Student: An arginine sits on a helix of the target, with the nanobody's CDR3 gathered around it. The target is a signal transducing protein from Anaerotignum, possibly just one domain: MVRMTKCITVSTAAEKERILNLLVENNIPYRVKMDNVNQSMTFSGFGGVNSVKISYTFYVKKDQVDEALFLIRGGTLS

The starting nanobody is: QVQLQESGGGLVQAGGSLRLSCAASGSISYFGDMGWYRQAPGKEREFVATIFRSGRAYYADSVKGRFTISRDNAKNTVYLQMNSLKPEDTAVYYCAVEDRPSYDSPYYRRYWGQGTQVTVSS

Here is the predicted structure of the unmutated complex.
């Protein structure tokens, strides 16, 4: 079993797809964990409002975390 | 603080070779890439090559097959072997090193050398 460590957490499907494509294109093994994160507004006068926020956490091999983060921030672009 | 010292630049005829070196010193945590960027007069600085602690390397398309990057982690030194040099490779070459406090830190700092001139004559 390949040991993997947390690389980055993002909160939009667009960011998740971008990162996924970068890792696939560069042959970096990964896992992604999707979590439903309930958000609630609890303040007087409005009552509670629950909204569903999805977070995506990418895991990569320990020795490739720096490589993955470099790619994610556009390091080869300038 | 990290200090970078480039060496190995100079004047060479087209088709020739040069080897650049960059030694990093100071308080380095050793997490992150070591690499090279270049800037020709009147142009924007562009990515050339970088190498990670794992040994994986990335190259700009314009240098693939001609340049080879390597690093010596014990000496905190990165090397760029430049073969089959062309006049369009003429530029100031800058060493860049990323320092992270841990391999998974979202925080990092990039350090830049002062640059070394490479001139390729036809």
């Amino acid at each position: 079993m390949v040991r993997m460590t947390k690389c980055i957490t993002v909160s939009t499907a667009a960011e998740k797809e971008r990162i996924l494509n970068l890792l696939v294109e560069n042959n970096i093994p990964y896992r992604v964990k999707m979590d439903n994160v309930n958000q609630s507004m609890t303040f007087s006068g409005f009552g509670g409002v629950n909204s569903v926020k999805i977070s995506y956490t990418f895991y990569v091999k320990k020795d490739q975390v720096d490589e993955a983060l470099f790619l994610i921030r556009g390091g080869t672009l300038s | 603080q990290v200090q970078l010292q480039e060496s190995g630049g100079g004047l060479v005829q087209a088709g020739g070779s040069l080897r650049l070196s960059c030694a990093a010193s100071g308080s380095i945590s050793y997490f992150g890439d070591m690499g090279w960027y270049r800037q020709a007069p009147g142009k924007e600085r562009e990515f050339v090559a970088t190498i990670f602690r794992s040994g994986r390397a990335y190259y700009a398309d314009s240098v693939k097959g001609r340049f080879t990057i390597s690093r010596d982690n014990a000496k905190n030194t990165v090397y760029l072997q430049m073969n089959s040099l062309k006049p369009e490779d003429t530029a100031v070459y800058y060493c860049a090193v990323e320092d992270r406090p841990s391999y998974d830190s979202p925080y990092y700092r990039r350090y830049w050398g002062q640059g070394t001139q490479v001139t390729v004559s036809s």

How should I read the site?

Tutor: That arginine is target R73, on a helix that also carries D66, E67 and F70. Numbering runs sequentially along each chain, without an antibody scheme. All structures and binding outcomes here are computational estimates, and none has been measured. Every mutation is in the binder, and each design is compared with the parent sequence, the best so far.

Student: What happens with T50S, R56N and Y108L?

Tutor: In CDR2, T50 rests on target F70, while R56 forms a salt bridge with target E67 and hydrogen-bonds to the target's N26 backbone. In CDR3, Y108 lies against target R73 and hydrogen-bonds to it. The design is predicted to be very damaging, and no reliable binding arrangement emerges. Shortening all three side chains may cost both charge pairing and packing.

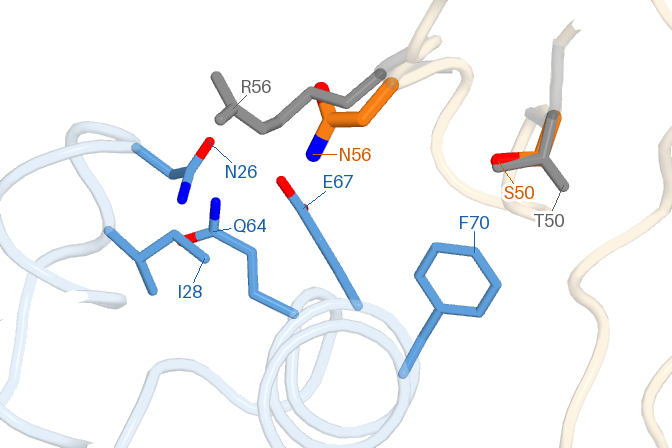
R56N and T50S overlaid on the parent's pose near target N26, E67 and F70, with old side chains gray, new ones orange and target residues blue. In every panel, a dashed line is a polar contact in that particular model; only those that persist from model to model count as bonds in the text.

Student: And F52D, Y103W and D104H?

Tutor: F52 covers target D66, E67 and F70. Y103 contacts target T5, K62 and V65, hydrogen-bonding to T5, and D104 grazes target K6 and V65. These mutations are predicted to diminish binding sharply. With no trustworthy pose, I can only infer that aspartate 52 is repelled by the target's acids.

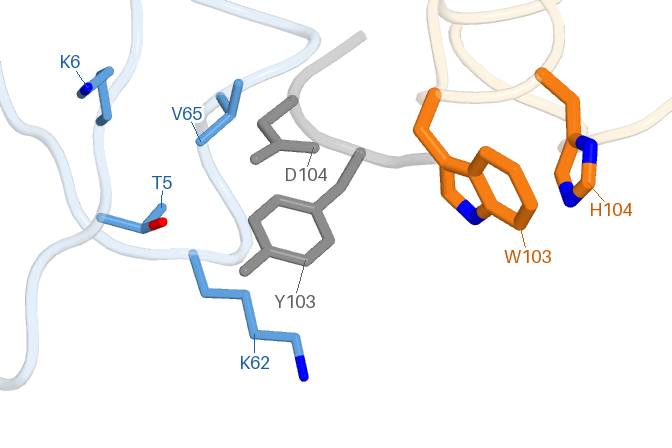
Y103W and D104H overlaid on the parent's pose beside target T5, K6, K62 and V65.

Student: How about Y58D with D104N?

Tutor: CDR2's Y58 lies against target N26, E67 and L71 and hydrogen-bonds to E67; D104 makes only its glancing contacts. The pair is predicted to be strongly damaging. Placing a carboxylate near target E67 is a plausible cause.

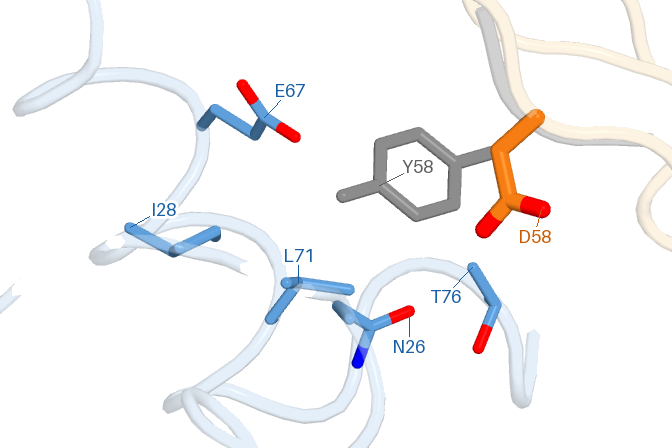
Y58D overlaid on the parent's pose near target N26, E67 and L71.

Student: What about two leucines in CDR3, R100L and S105L?

Tutor: R100 sits near the like charge of target R73, and S105 brushes target L69. The leucines are predicted to diminish binding greatly. Removing a repulsion looks helpful, so the starting contacts don't explain this.

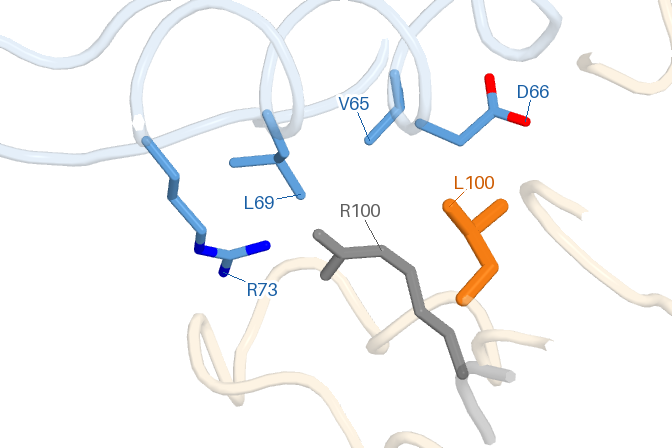
R100L with target V65, D66, L69 and R73.

Student: Suppose we take S54G, E98P and Y103V.

Tutor: CDR2's S54 skims target D63 and E67, E98 at the base of CDR3 makes a salt bridge with target R73, and Y103 lies over target T5, K62 and V65. This is predicted to be damaging, though less severely. The pose is uncertain, but proline cannot pair with arginine, and valine lacks tyrosine's reach.

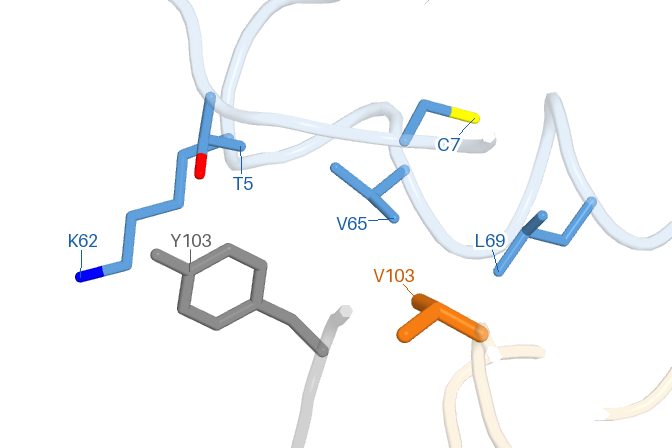
Y103V overlaid on the parent's pose near target T5, K62 and V65.

Student: And S54W, E98D and R110V?

Tutor: S54 is peripheral, E98 pairs with target R73, and CDR3's R110 puts a positive charge close to that same arginine. Together they are predicted to be highly damaging. Aspartate may be too short for the salt bridge, or tryptophan too bulky.

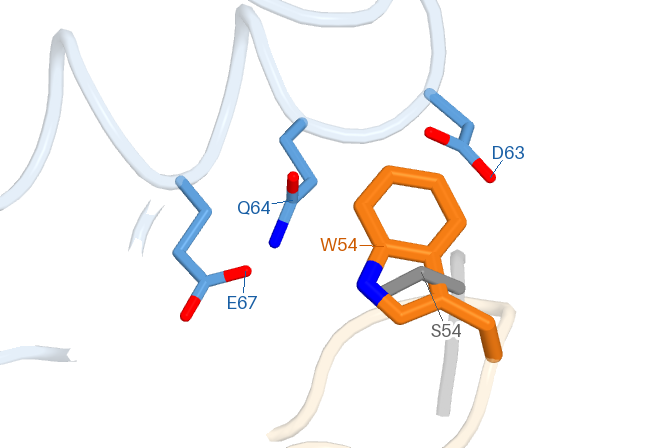
S54W beside target D63, Q64 and E67.

Student: What do R56D, S105N and Y108F do?

Tutor: R56 pairs with target E67, S105 is at the edge of target L69, and Y108 hydrogen-bonds to target R73. The combination is predicted to diminish binding steeply, so the starting sequence remains the parent. Reversing the charge at 56 probably turns attraction into repulsion.

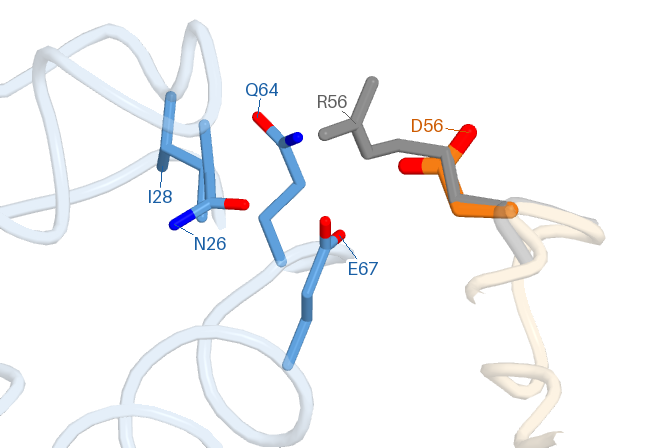
R56D overlaid on the parent's pose near target N26, Q64 and E67.

Student: How do D33V, D104T and R110D fare?

Tutor: CDR1's D33 presses on target F70, D104 grazes target K6 and V65, and R110 faces the like charge of target R73. This design is predicted to be advantageous and becomes the parent sequence. D110 forms a salt bridge with target R73, contacts L77 and hydrogen-bonds to the S78 backbone. V33 keeps the contact with target F70, and T104 touches the target only lightly. Framework Y37 gains a hydrogen bond to the target's L77 backbone, while Y58 leaves target N26 and L71. Opposite charge at 110 and a nonpolar partner for the phenylalanine could both help, but their effects aren't separated.

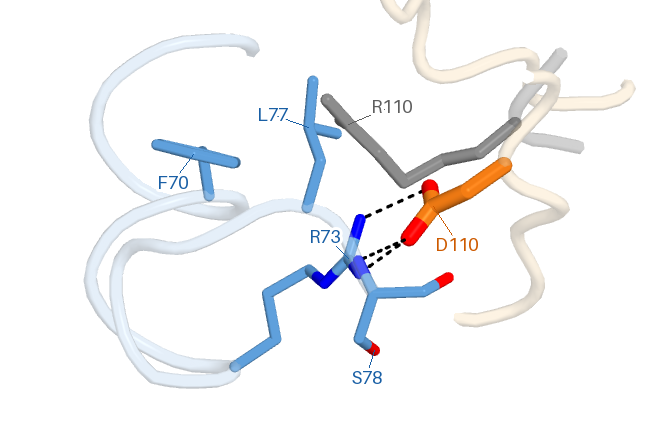
R110D with target F70, R73, L77 and S78.

Student: From that parent, what about F52N and R100Y?

Tutor: F52 lies over target D66, E67 and F70, and R100 now rests on target L69. The pair is predicted to be severely damaging, with no dependable pose. Position 52 may need a nonpolar side chain, or 100 may need arginine's flexible, charged one.

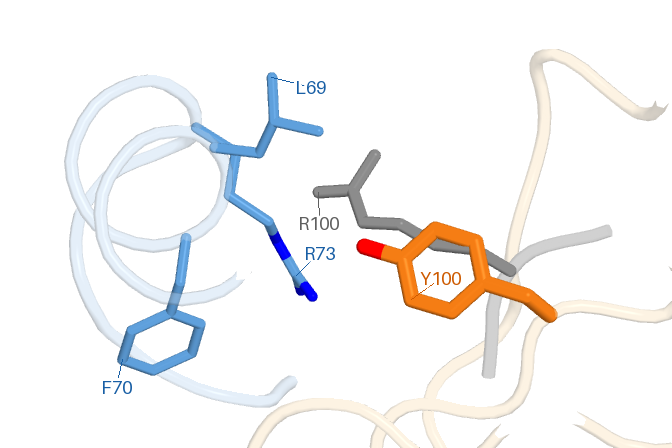
R100Y overlaid on the parent's pose near target L69, F70 and R73.

Student: And V97L, R100D and Y103A, all in CDR3?

Tutor: V97 just reaches target L77, R100 contacts target L69, and Y103 covers target T5, K62 and V65. These are predicted to diminish binding substantially. Alanine would give up the ring's packing, and aspartate 100 could sit uncomfortably near target D66.

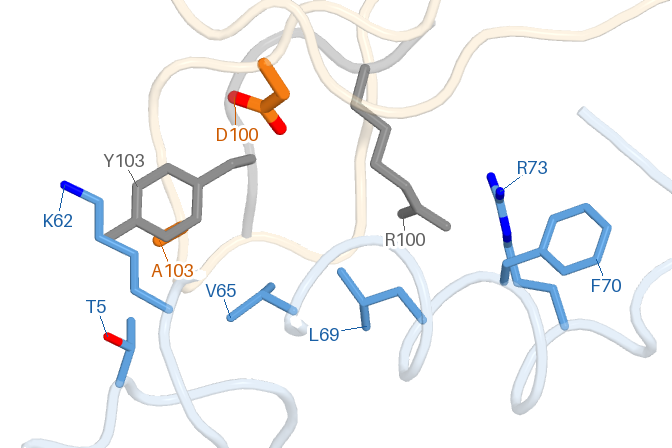
Y103A and R100D among target T5, K62, V65, L69 and R73.

Student: What of E98D with R109T?

Tutor: E98 holds its salt bridge to target R73, while R109 has no consistent target contact. The change is predicted to be very damaging. Aspartate keeps the charge but is one carbon shorter, so reach may matter, although R109 could also support the loop.

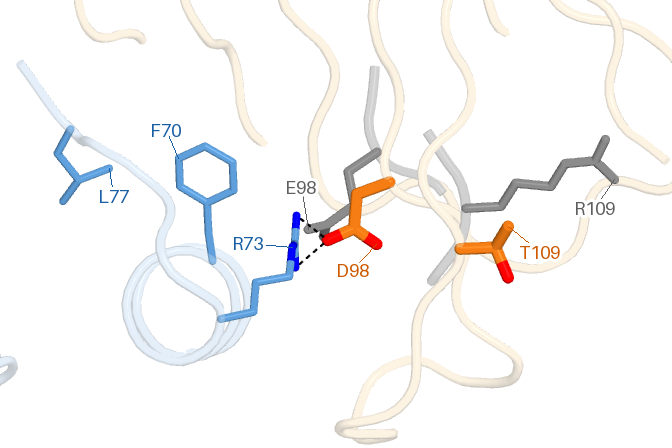
E98D and R109T shown with target F70, R73 and L77.

Student: Consider G32K, T104W and Y108W.

Tutor: CDR1's G32 skims target D66, T104 lightly meets target T5, K6, C7, V65 and L69, and Y108 lies against target R73. The design is predicted to diminish binding heavily. Every replacement is larger, so crowding is a reasonable guess.

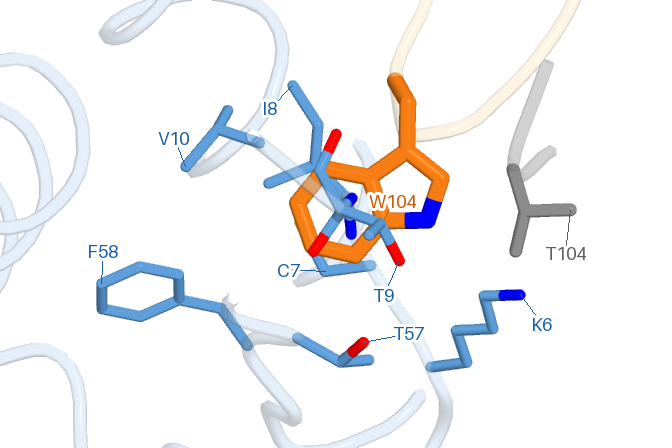
T104W overlaid on the parent's pose near target K6, C7, I8 and F58.

Student: What if it is G32R with Y108W?

Tutor: Those positions again neighbor target D66 and R73, respectively. This too is predicted to be strongly damaging, even with T104 intact. A positive charge near the target's aspartate sounds attractive, but glycine may be needed for space or backbone shape. The shared tryptophan could equally be responsible.

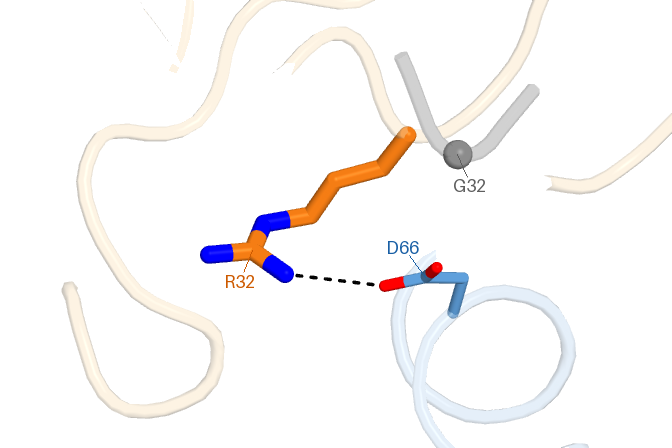
G32R beside target D66.

Student: And G32L, V97I and D110Y?

Tutor: G32 and V97 have marginal contacts with target D66 and L77, while D110 engages target R73, L77 and S78. The set is predicted to diminish binding drastically, and the parent stays. Tyrosine cannot make the salt bridge, and leucine again replaces the glycine, so either may contribute.

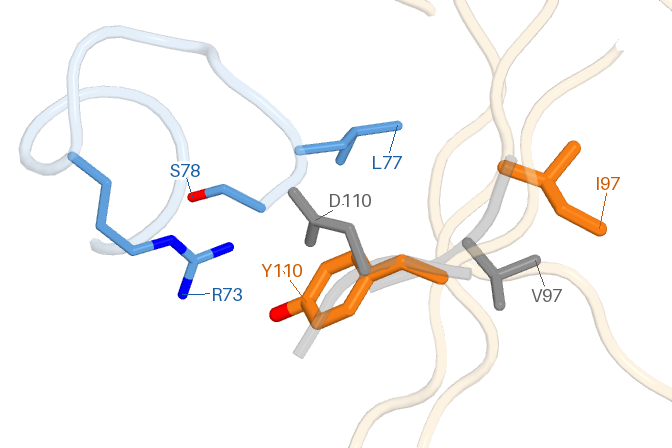
D110Y and V97I near target R73, L77 and S78.

Student: How do F31I, F52L and S54N behave?

Tutor: CDR1's F31 has no lasting target contact, F52 covers target D66, E67 and F70, and S54 grazes target D63. They are predicted to boost binding, giving a new parent sequence. I31 stays out of contact, L52 rests on target E67, and N54 hydrogen-bonds to the target's D63 backbone. Binder Y30 gains a hydrogen bond and R100 a salt bridge, both with target D66, while R56 loses its bond to target N26. Perhaps leucine, smaller but still nonpolar unlike aspartate or asparagine, lets the loops settle differently. No single mutation can take the credit.

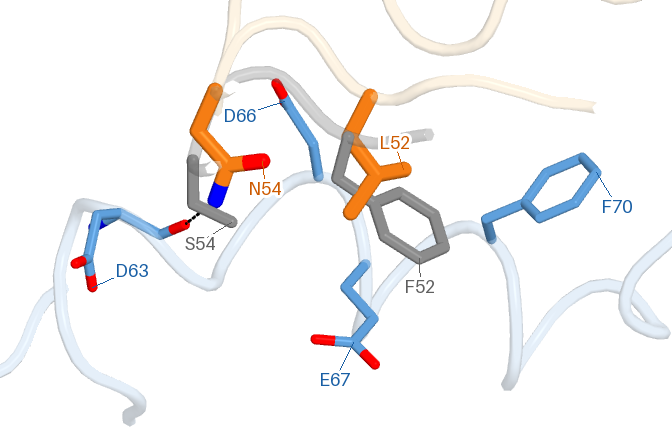
F52L and S54N with target D63, D66, E67 and F70.

Student: What about N54S, T104D and D110R, which restore starting residues?

Tutor: N54 bonds to the target's D63 backbone, T104 brushes the region around target K6, and D110 pairs with target R73 and contacts L77 and S78. The reversion is predicted to be highly damaging. Renewed repulsion between arginines is a likely contributor.

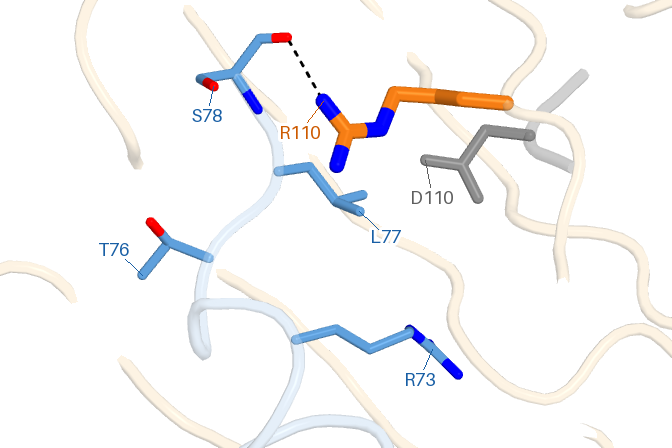
D110R near target R73, T76, L77 and S78.

Student: And N54R, S105T and Y108R?

Tutor: N54 has its backbone bond to target D63, S105 skims target L69, and Y108 lies against target R73. These mutations are predicted to diminish binding sharply. No convincing pose results, but arginine 108 would put positive charge beside the target's own.

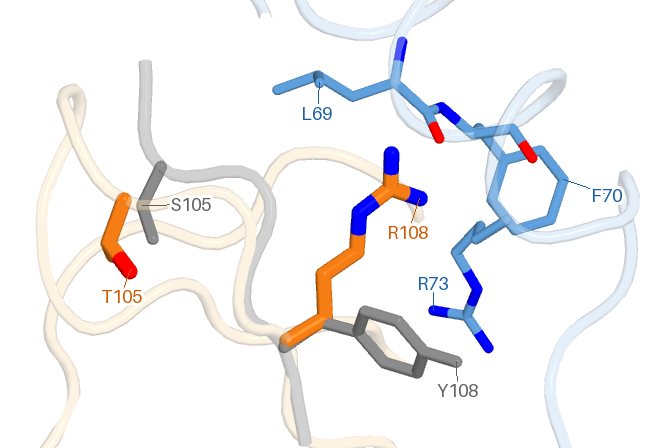
Y108R and S105T overlaid on the parent's pose near target L69, F70 and R73.

Student: What happens with Y58K and Y107S?

Tutor: Y58 hydrogen-bonds to target E67, and CDR3's Y107 makes no stable target contact. The pair is predicted to be advantageous and is carried forward. K58 only brushes target L71 and S107 stays out of contact, so the contacts don't explain the gain. Lysine may suit the acidic neighborhood where aspartate did not, but that is inference.

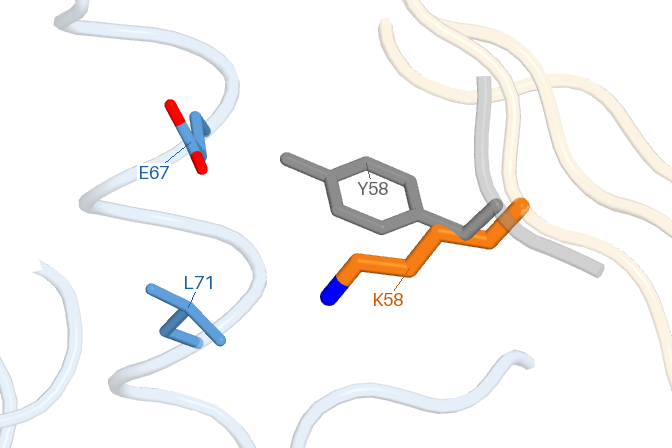
Y58K beside target E67 and L71.

Student: Which design is best overall?

Tutor: That last one, carrying F31I, D33V, F52L, S54N, Y58K, D104T, Y107S and R110D. It has a confidently modelled interface and is predicted to bind far better than the start. Its sequence is: QVQLQESGGGLVQAGGSLRLSCAASGSISYIGVMGWYRQAPGKEREFVATILRNGRAKYADSVKGRFTISRDNAKNTVYLQMNSLKPEDTAVYYCAVEDRPSYTSPSYRDYWGQGTQVTVSS

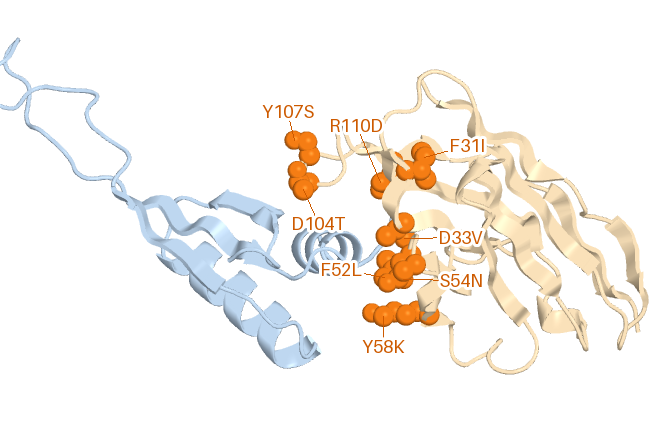
The final complex, with the target pale blue, the binder pale orange and side chains that differ from the start as orange spheres.

Student: So what does this target want from a binder?

Tutor: The predictions favor surrounding target R73 with glutamate at binder 98, aspartate at 110 and tyrosine at 108. Target D66 and E67 take the opposite charge, from R100 and R56, with Y30 hydrogen-bonding to D66. Modest nonpolar side chains suit positions 33, against target F70, and 52, over target D66 and E67. Y103 covers target K62 and V65, P106 meets target I8, and Y37, A96 and W112 gather around target L77.

The predictions disfavor acids at 52, 56 and 58, arginine at 108 or 110, shortening E98, and replacing G32, R100, Y103 or Y108. Because mutations always come in groups, these preferences are inferred for each position, with none tested alone.